Side-chain choices for a nanobody against a methyltransferase DNA-binding domain

The site on this target mixes greasy and charged chemistry: nonpolar side chains sit among acidic and basic ones, across a helical face and its neighboring loops. A binder has to cover the nonpolar surface without stranding charges away from water. The target is the methylated-DNA-[protein]-cysteine S-methyltransferase DNA binding domain-containing protein of Terasakiispira papahanaumokuakeensis, and the binder is a nanobody (VHH).

Target sequence: MSPGLARLVEVLALLPPGRLMTYGELARQAALGSPRMSARLLGQLPDRERLPWWRIVNAQRRISEHGAQDEQHQRLAEEGLLPDTRGRYPISAFWP

Starting binder sequence: QVQLQESGGGLVQAGGSLRLSCTASGRTSSINVMGWFRQAPGKDREFVAAIGWRTGLTDNAGSVKGRFTISRDNAKNTVYLQMNSLKPEDTAVYYCAALVVSTGDDDGAKWYWGQGTQVTVSS

Modelled complex:
Amino acid sequence: MSPGLARLVEVLALLPPGRLMTYGELARQAALGSPRMSARLLGQLPDRERLPWWRIVNAQRRISEHGAQDEQHQRLAEEGLLPDTRGRYPISAFWP
Amino acid sequence: QVQLQESGGGLVQAGGSLRLSCTASGRTSSINVMGWFRQAPGKDREFVAAIGWRTGLTDNAGSVKGRFTISRDNAKNTVYLQMNSLKPEDTAVYYCAALVVSTGDDDGAKWYWGQGTQVTVSS
């Protein structure tokens, strides 16, 4: 596992149910160079059933187009998170 | 394989403080997160606090927020739980835990556990 992926795994393991993080904040917490790097490393994530990739949304507080958008929406809904009519998740849910 | 050794438990008066320590040995380079769980008699084991091994990022259960602080000494492969303003409700066996996330054939997240240390808070 690369050092960057290992740091990203640590951040995801600590991100609680019902809370969200942007790709940019994920990159900052994991000391990655950019939000694009956090998105790339999320694609390399081990144990996608337990590590909460679905809690990561874009800077507009919306689910990005990545091919698993329906699953992401469903997993967030199971945690009590629903978007508004514009698809935006509430600011109050963002962690830390 | 990771081995965890706890210390620092004991009896303390309500309002007092106690510091737990946990030292990791073995394949410590594979650890992603270290933390503390507790189990009171007749209750399920519950999360207390955790710290990212490399990032230093922390998370605390709501019931201990503001009273307990988790920290790490990288040079000693040790994590600490500073427990302040202790209450009788904090009485439990406290377990050190380490999370290892594997890649490849053994893909998954696995917790390793210490044997536990008793904390008893008297009124």

Numbering runs sequentially along each chain, without an antibody scheme. All structures and binding effects here are computed, not measured.

At the start, the binder's CDR2 lies along the target helix bearing E10 and reaches target W95. CDR1 meets the same helix, while CDR3 extends to the target loop carrying P46, D47 and R50. Each variant has one substitution in the binder and is compared with the parent, the best design up to that point.

1. Would ordering G to K at position 52 give me a better predicted binder? Result: No, a far worse one. This CDR2 glycine grazes target E10 and L14, and with lysine the model finds no reliable binding arrangement. A nearby acid might suit a positive charge, but there is probably no room for the long side chain.

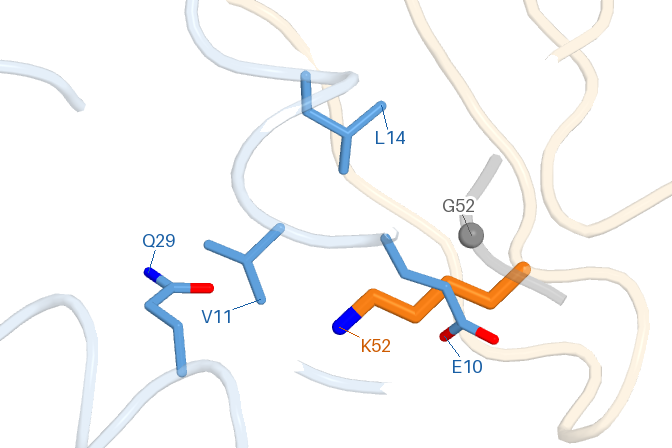
G to K at position 52 near target E10, V11 and L14, with the old side chain gray, the new one orange and target residues blue. These views use one predicted model apiece and draw its polar contacts as dashes; the text follows the consensus of the predictions, so the two can differ.

2. Is A to D at position 50 likely to strengthen binding? Result: No, it is predicted to weaken it greatly. The CDR2 alanine just reaches target L14, whereas the aspartate variant cannot be placed with confidence. Burying a carboxylate beside a leucine is plausibly costly.

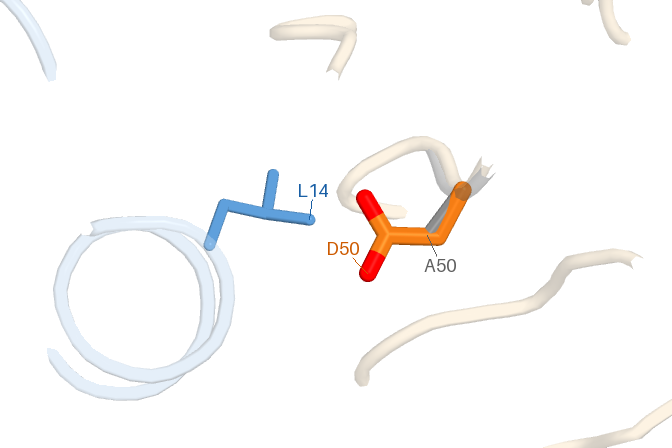
A to D at position 50 near target L14, with the variant laid onto the earlier design's pose.

3. True or false: the variant with G to H at position 52 is predicted to bind less tightly than the parent. Result: True, much less tightly. Histidine, like lysine, replaces glycine's light contact with target E10 and L14 and leaves the complex uncertain. The side chains differ chemically, which suggests a need for glycine's small size or backbone freedom.

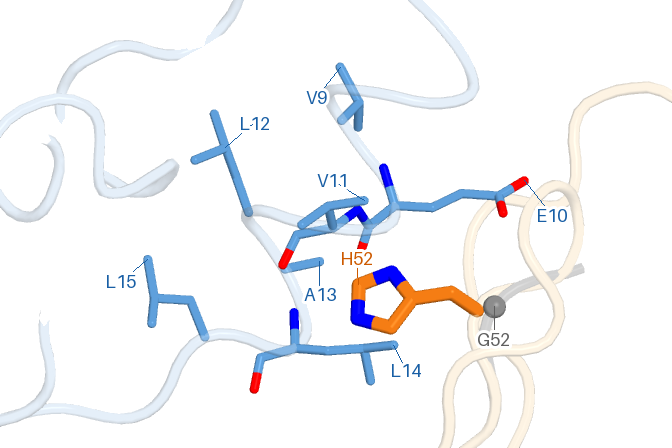
G to H at position 52 near target E10, A13 and L14, with the variant laid onto the earlier design's pose.

4. Does T to S at position 55 give better predicted affinity? Result: No, far poorer affinity. The CDR2 threonine rests against target R7 and E10, hydrogen bonding to E10 through backbone and side chain. Serine keeps the hydroxyl, yet yields no dependable complex. Threonine's methyl may fill space and hold that hydroxyl in position.

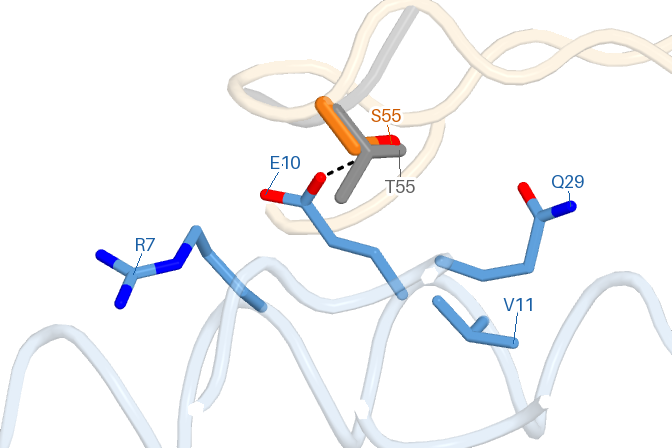
T to S at position 55 near target R7, E10 and V11.

5. Would ordering G to S at position 108 give me a better predicted binder? Result: No, an equivalent one, so the parent stays. In CDR3, glycine brushes target D47, and serine instead brushes target M1 and P46. Neither makes a substantial contact.

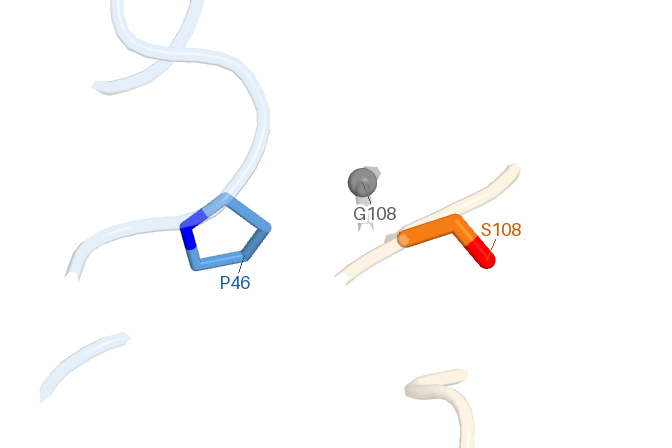
G to S at position 108 near target P46, with the old binder laid onto the new pose.

6. Is A to T at position 109 likely to strengthen binding? Result: Yes, the predicted gain is large, and this variant becomes the parent. The CDR3 alanine hydrogen bonds to target D47 and R50 through its backbone. Threonine gives a side-chain hydrogen bond to D47 and leans against R50, so its mix of hydroxyl and carbon appears to suit this charged pair.

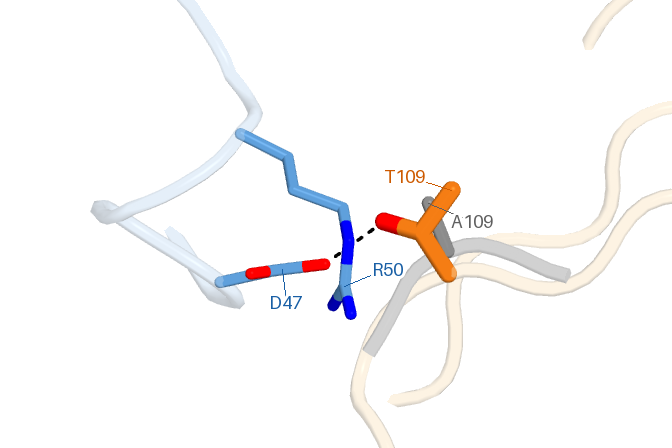
A to T at position 109 near target D47 and R50.

7. True or false: the variant with I to F at position 51 is predicted to bind less tightly than the parent. Result: True, much less tightly. Both CDR2 residues only skim target L14, although binder N32 loses contact with target V9. These contacts explain little; the ring may disturb the nanobody's own packing.

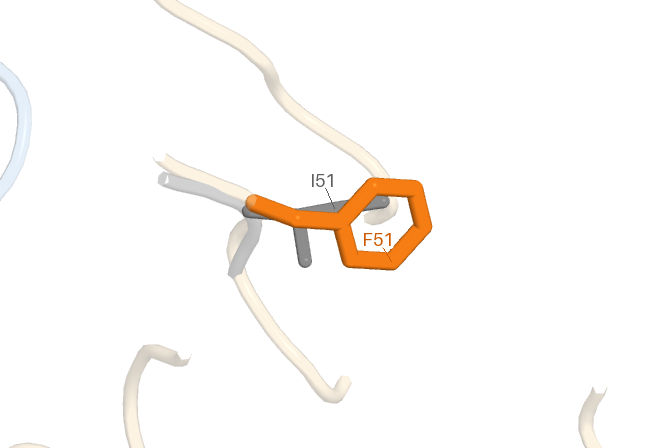
I to F at position 51, with no target residue close enough to be drawn.

8. Does L to T at position 99 give better predicted affinity? Result: No, far poorer affinity. The CDR3 leucine has only marginal contact with target A13, yet the threonine variant has no convincing placement. Leucine may support the loop's shape in a way that a shorter, more polar residue cannot.

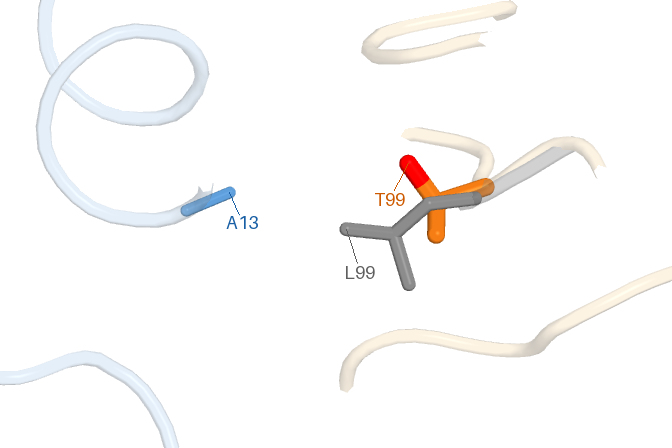
L to T at position 99 near target A13, with the variant laid onto the earlier design's pose.

9. Would ordering T to N at position 109 give me a better predicted binder? Result: No, a far worse one. Threonine's hydrogen bond to target D47 and its packing with R50 dwindle to glancing contacts, and binder N32 leaves target V9. Polarity alone seems insufficient, as the larger amide may fit this spot poorly.

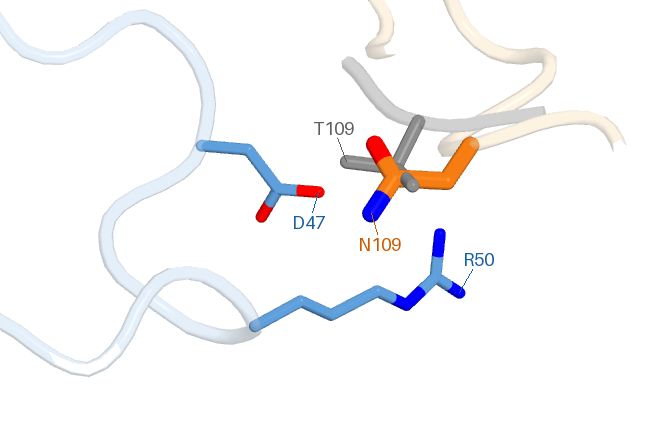
T to N at position 109 near target D47 and R50.

10. Is R to G at position 54 likely to strengthen binding? Result: No, it is predicted to weaken it. The CDR2 arginine lies across target A6, R7 and E10 and forms a salt bridge with E10. Glycine keeps only the backbone hydrogen bond to E10, so the lost charge pairing and surface coverage probably account for the drop.

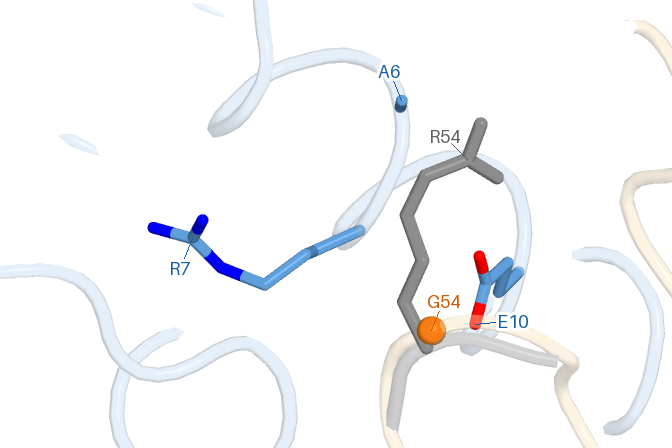
R to G at position 54 near target A6, R7 and E10.

11. True or false: the variant with L to F at position 99 is predicted to bind less tightly than the parent. Result: True. Phenylalanine meets target A13 more fully than leucine does. Binder V33 gains contact with target L14 and binder L57 with target Q29, but binder R54 loses target R7. Since threonine also does worse, leucine's particular shape may be what matters.

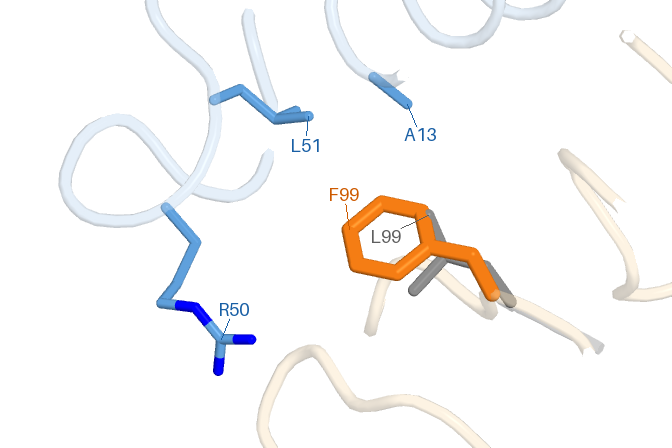
L to F at position 99 near target A13, R50 and L51.

12. Does N to Y at position 32 give better predicted affinity? Result: No, poorer affinity. The CDR1 asparagine sits against target V9, while tyrosine spreads over target M1, A6, V9 and E10. Binder V33 gains target L14, but binder R54 again loses target R7. The added bulk may unsettle the neighboring CDR2.

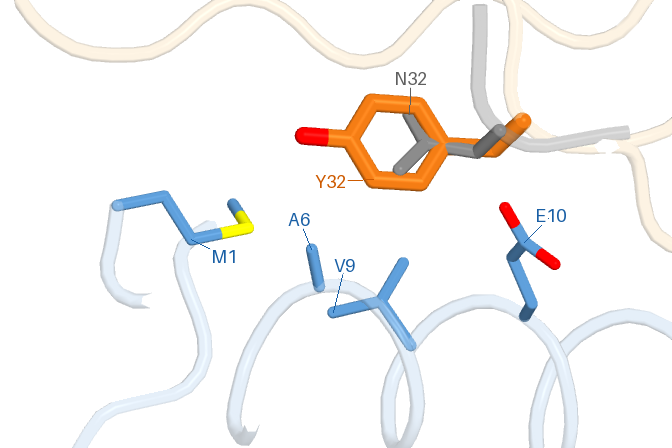
N to Y at position 32 near target M1, A6, V9 and E10.

13. Would ordering W to D at position 111 give me a better predicted binder? Result: Yes, a better one, which becomes the parent. The CDR3 tryptophan makes no lasting target contact, whereas aspartate forms a salt bridge with target R50, the likely source of the gain. Binder V33, D107 and T109 also settle against target E10, P46 and D47 respectively, although binder N32 loses target V9.

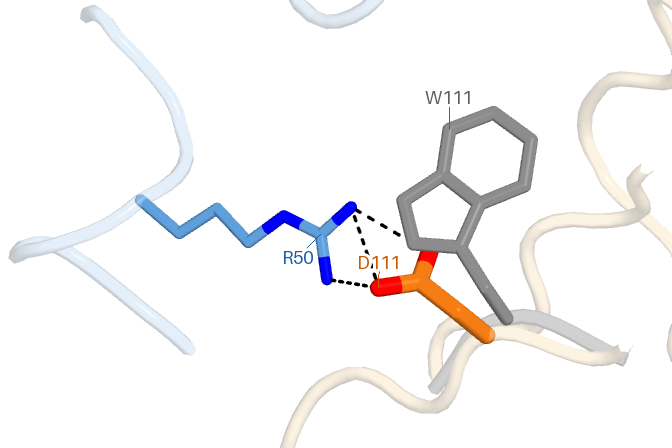
W to D at position 111 near target R50.

14. Is D to P at position 59 likely to strengthen binding? Result: No, it is probably neutral, and the parent stays. The CDR2 aspartate touches target W95, and proline touches both W95 and L14. Binder V33, L57 and V101 gain contacts, but L57 loses target W95, and binder T109 loses packing with target D47 and a hydrogen bond to R50. The changes may cancel.

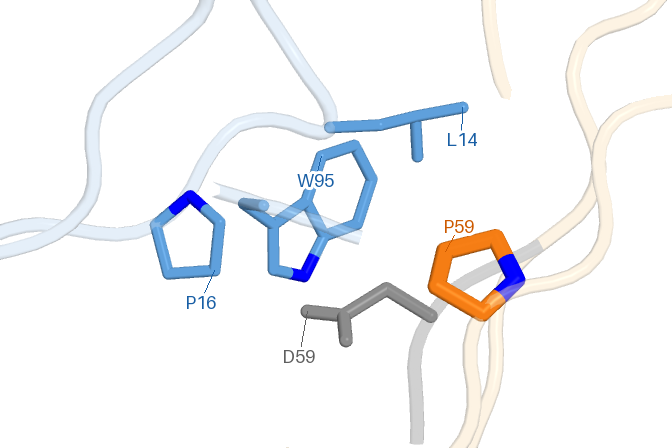
D to P at position 59 near target L14, P16 and W95.

15. True or false: the variant with D to S at position 59 is predicted to bind less tightly than the parent. Result: False; it is predicted to bind more tightly and becomes the parent. Aspartate's contact with target W95 gives way to serine nestling against target L14 and hydrogen bonding to its backbone. Proline also removes the charge, without benefit, so the hydrogen bond is the likelier explanation.

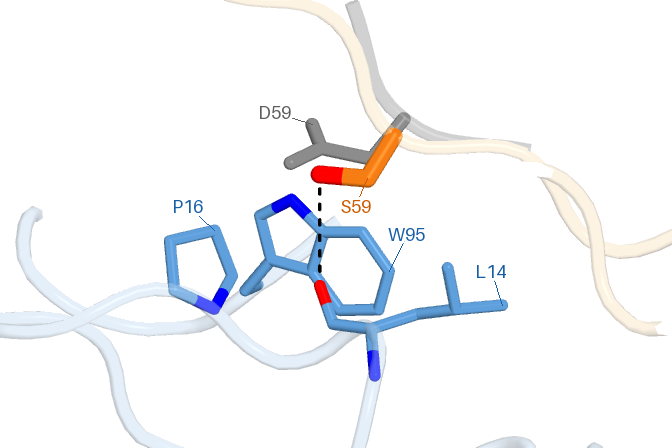
D to S at position 59 near target L14, P16 and W95.

16. Does A to W at position 50 give better predicted affinity? Result: No, poorer affinity. Tryptophan presses on target L14, which alanine only grazes, and binder V33 gains target A13 and L14. However, binder L57 trades target V11, L14 and W95 for Q29. The ring seems to displace a useful neighbor; with the aspartate result, this argues for a small, nonpolar residue here.

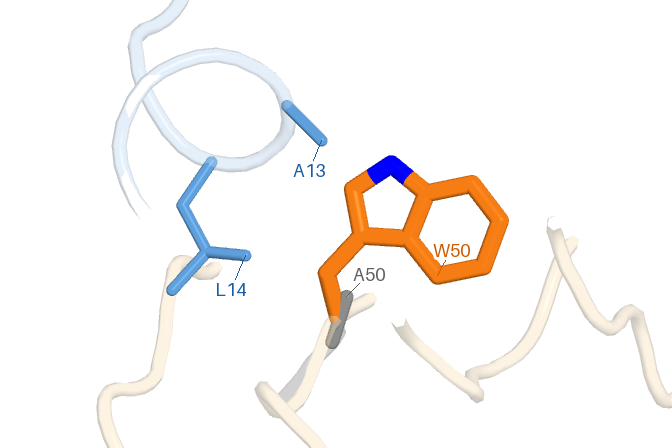
A to W at position 50 near target A13 and L14.

17. Would ordering T to A at position 109 give me a better predicted binder? Result: No, an equivalent one, so threonine stays. Threonine now hydrogen bonds to target D47 and R50; alanine still rests against both and bonds to D47 through its backbone. Threonine's earlier advantage thus depends on context, perhaps because binder D111 now helps secure this loop.

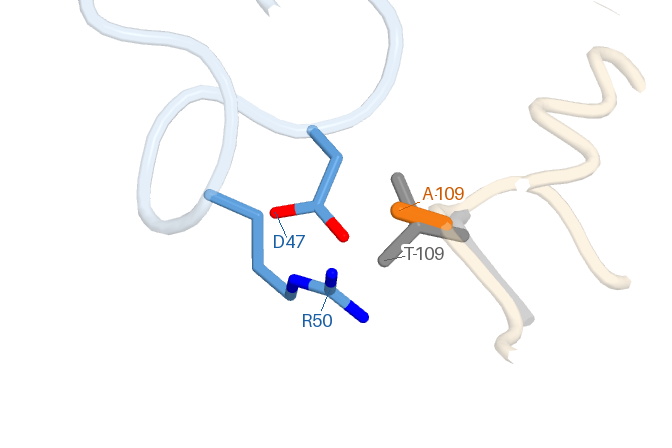
T to A at position 109 near target D47 and R50.

18. Is N to R at position 32 likely to strengthen binding? Result: No, it is predicted to weaken it greatly. Asparagine now only skirts target A6, V9 and E10. Arginine lies against A6 and E10 without forming a salt bridge, while binder R54 loses target A6 and binder V101 loses target V9 and P46. As with tyrosine, a large residue appears to gain contact at its neighbors' expense.

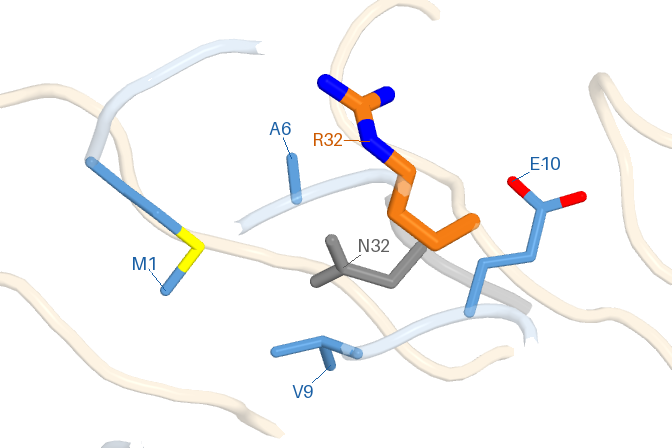
N to R at position 32 near target A6, V9 and E10.

19. True or false: the variant with L to S at position 57 is predicted to bind less tightly than the parent. Result: True. The CDR2 leucine covers a nonpolar patch formed by target V11, L14 and W95, while serine hardly reaches L14. It is probably too short and polar for this surface.

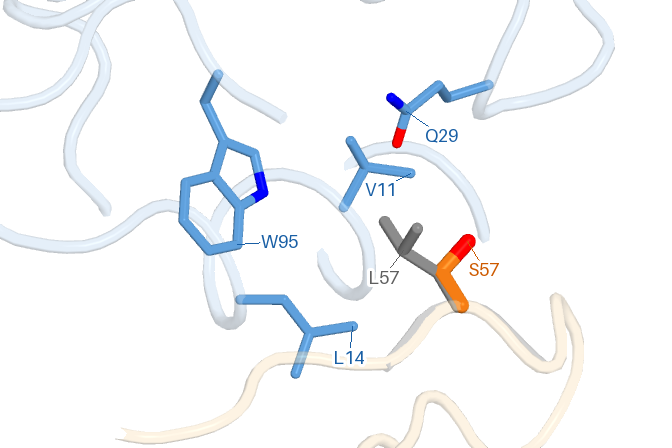
L to S at position 57 near target V11, L14 and W95.

The best design overall is variant 15, which carries A to T at position 109, W to D at position 111 and D to S at position 59. Its interface is modelled with confidence, and its predicted binding is far better than the starting design's.

Final binder sequence: QVQLQESGGGLVQAGGSLRLSCTASGRTSSINVMGWFRQAPGKDREFVAAIGWRTGLTSNAGSVKGRFTISRDNAKNTVYLQMNSLKPEDTAVYYCAALVVSTGDDDGTKDYWGQGTQVTVSS

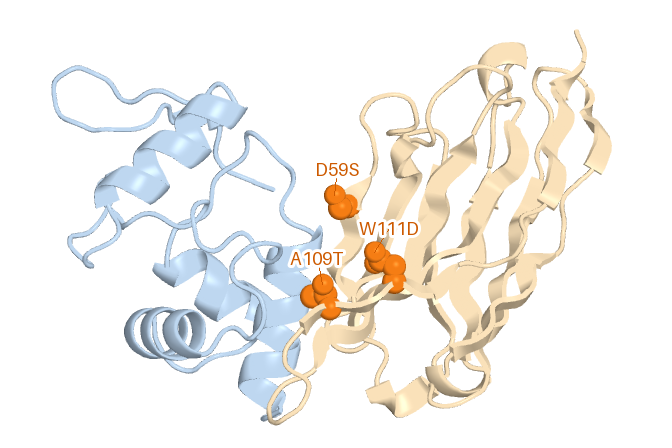
The whole final complex, with the target pale blue, the binder pale orange and side chains that differ from the start as orange spheres.

The predictions favor a binder that surrounds target E10 with backbone hydrogen bonds from positions 53 to 55, an arginine salt bridge from 54 and a threonine hydroxyl from 55. Around target L14, they favor a nonpolar leucine at binder position 57 and a small hydrogen-bond donor at 59. At the target's D47 and R50, they favor an acid at binder position 111 and a compact residue at 109, with threonine and alanine about equal in the final background. Binder V33, V101, T103 and D107 add packing, but no variant tests them.

The predictions also favor keeping binder G52, A50, I51 and L99, despite their scant target contact. They disfavor bulk at positions 32, 50 and 52, an acid at 50, an amide at 109, and trimming the side chains at 54, 55 or 57. Extra contact tends not to pay when it displaces what neighboring residues already provide.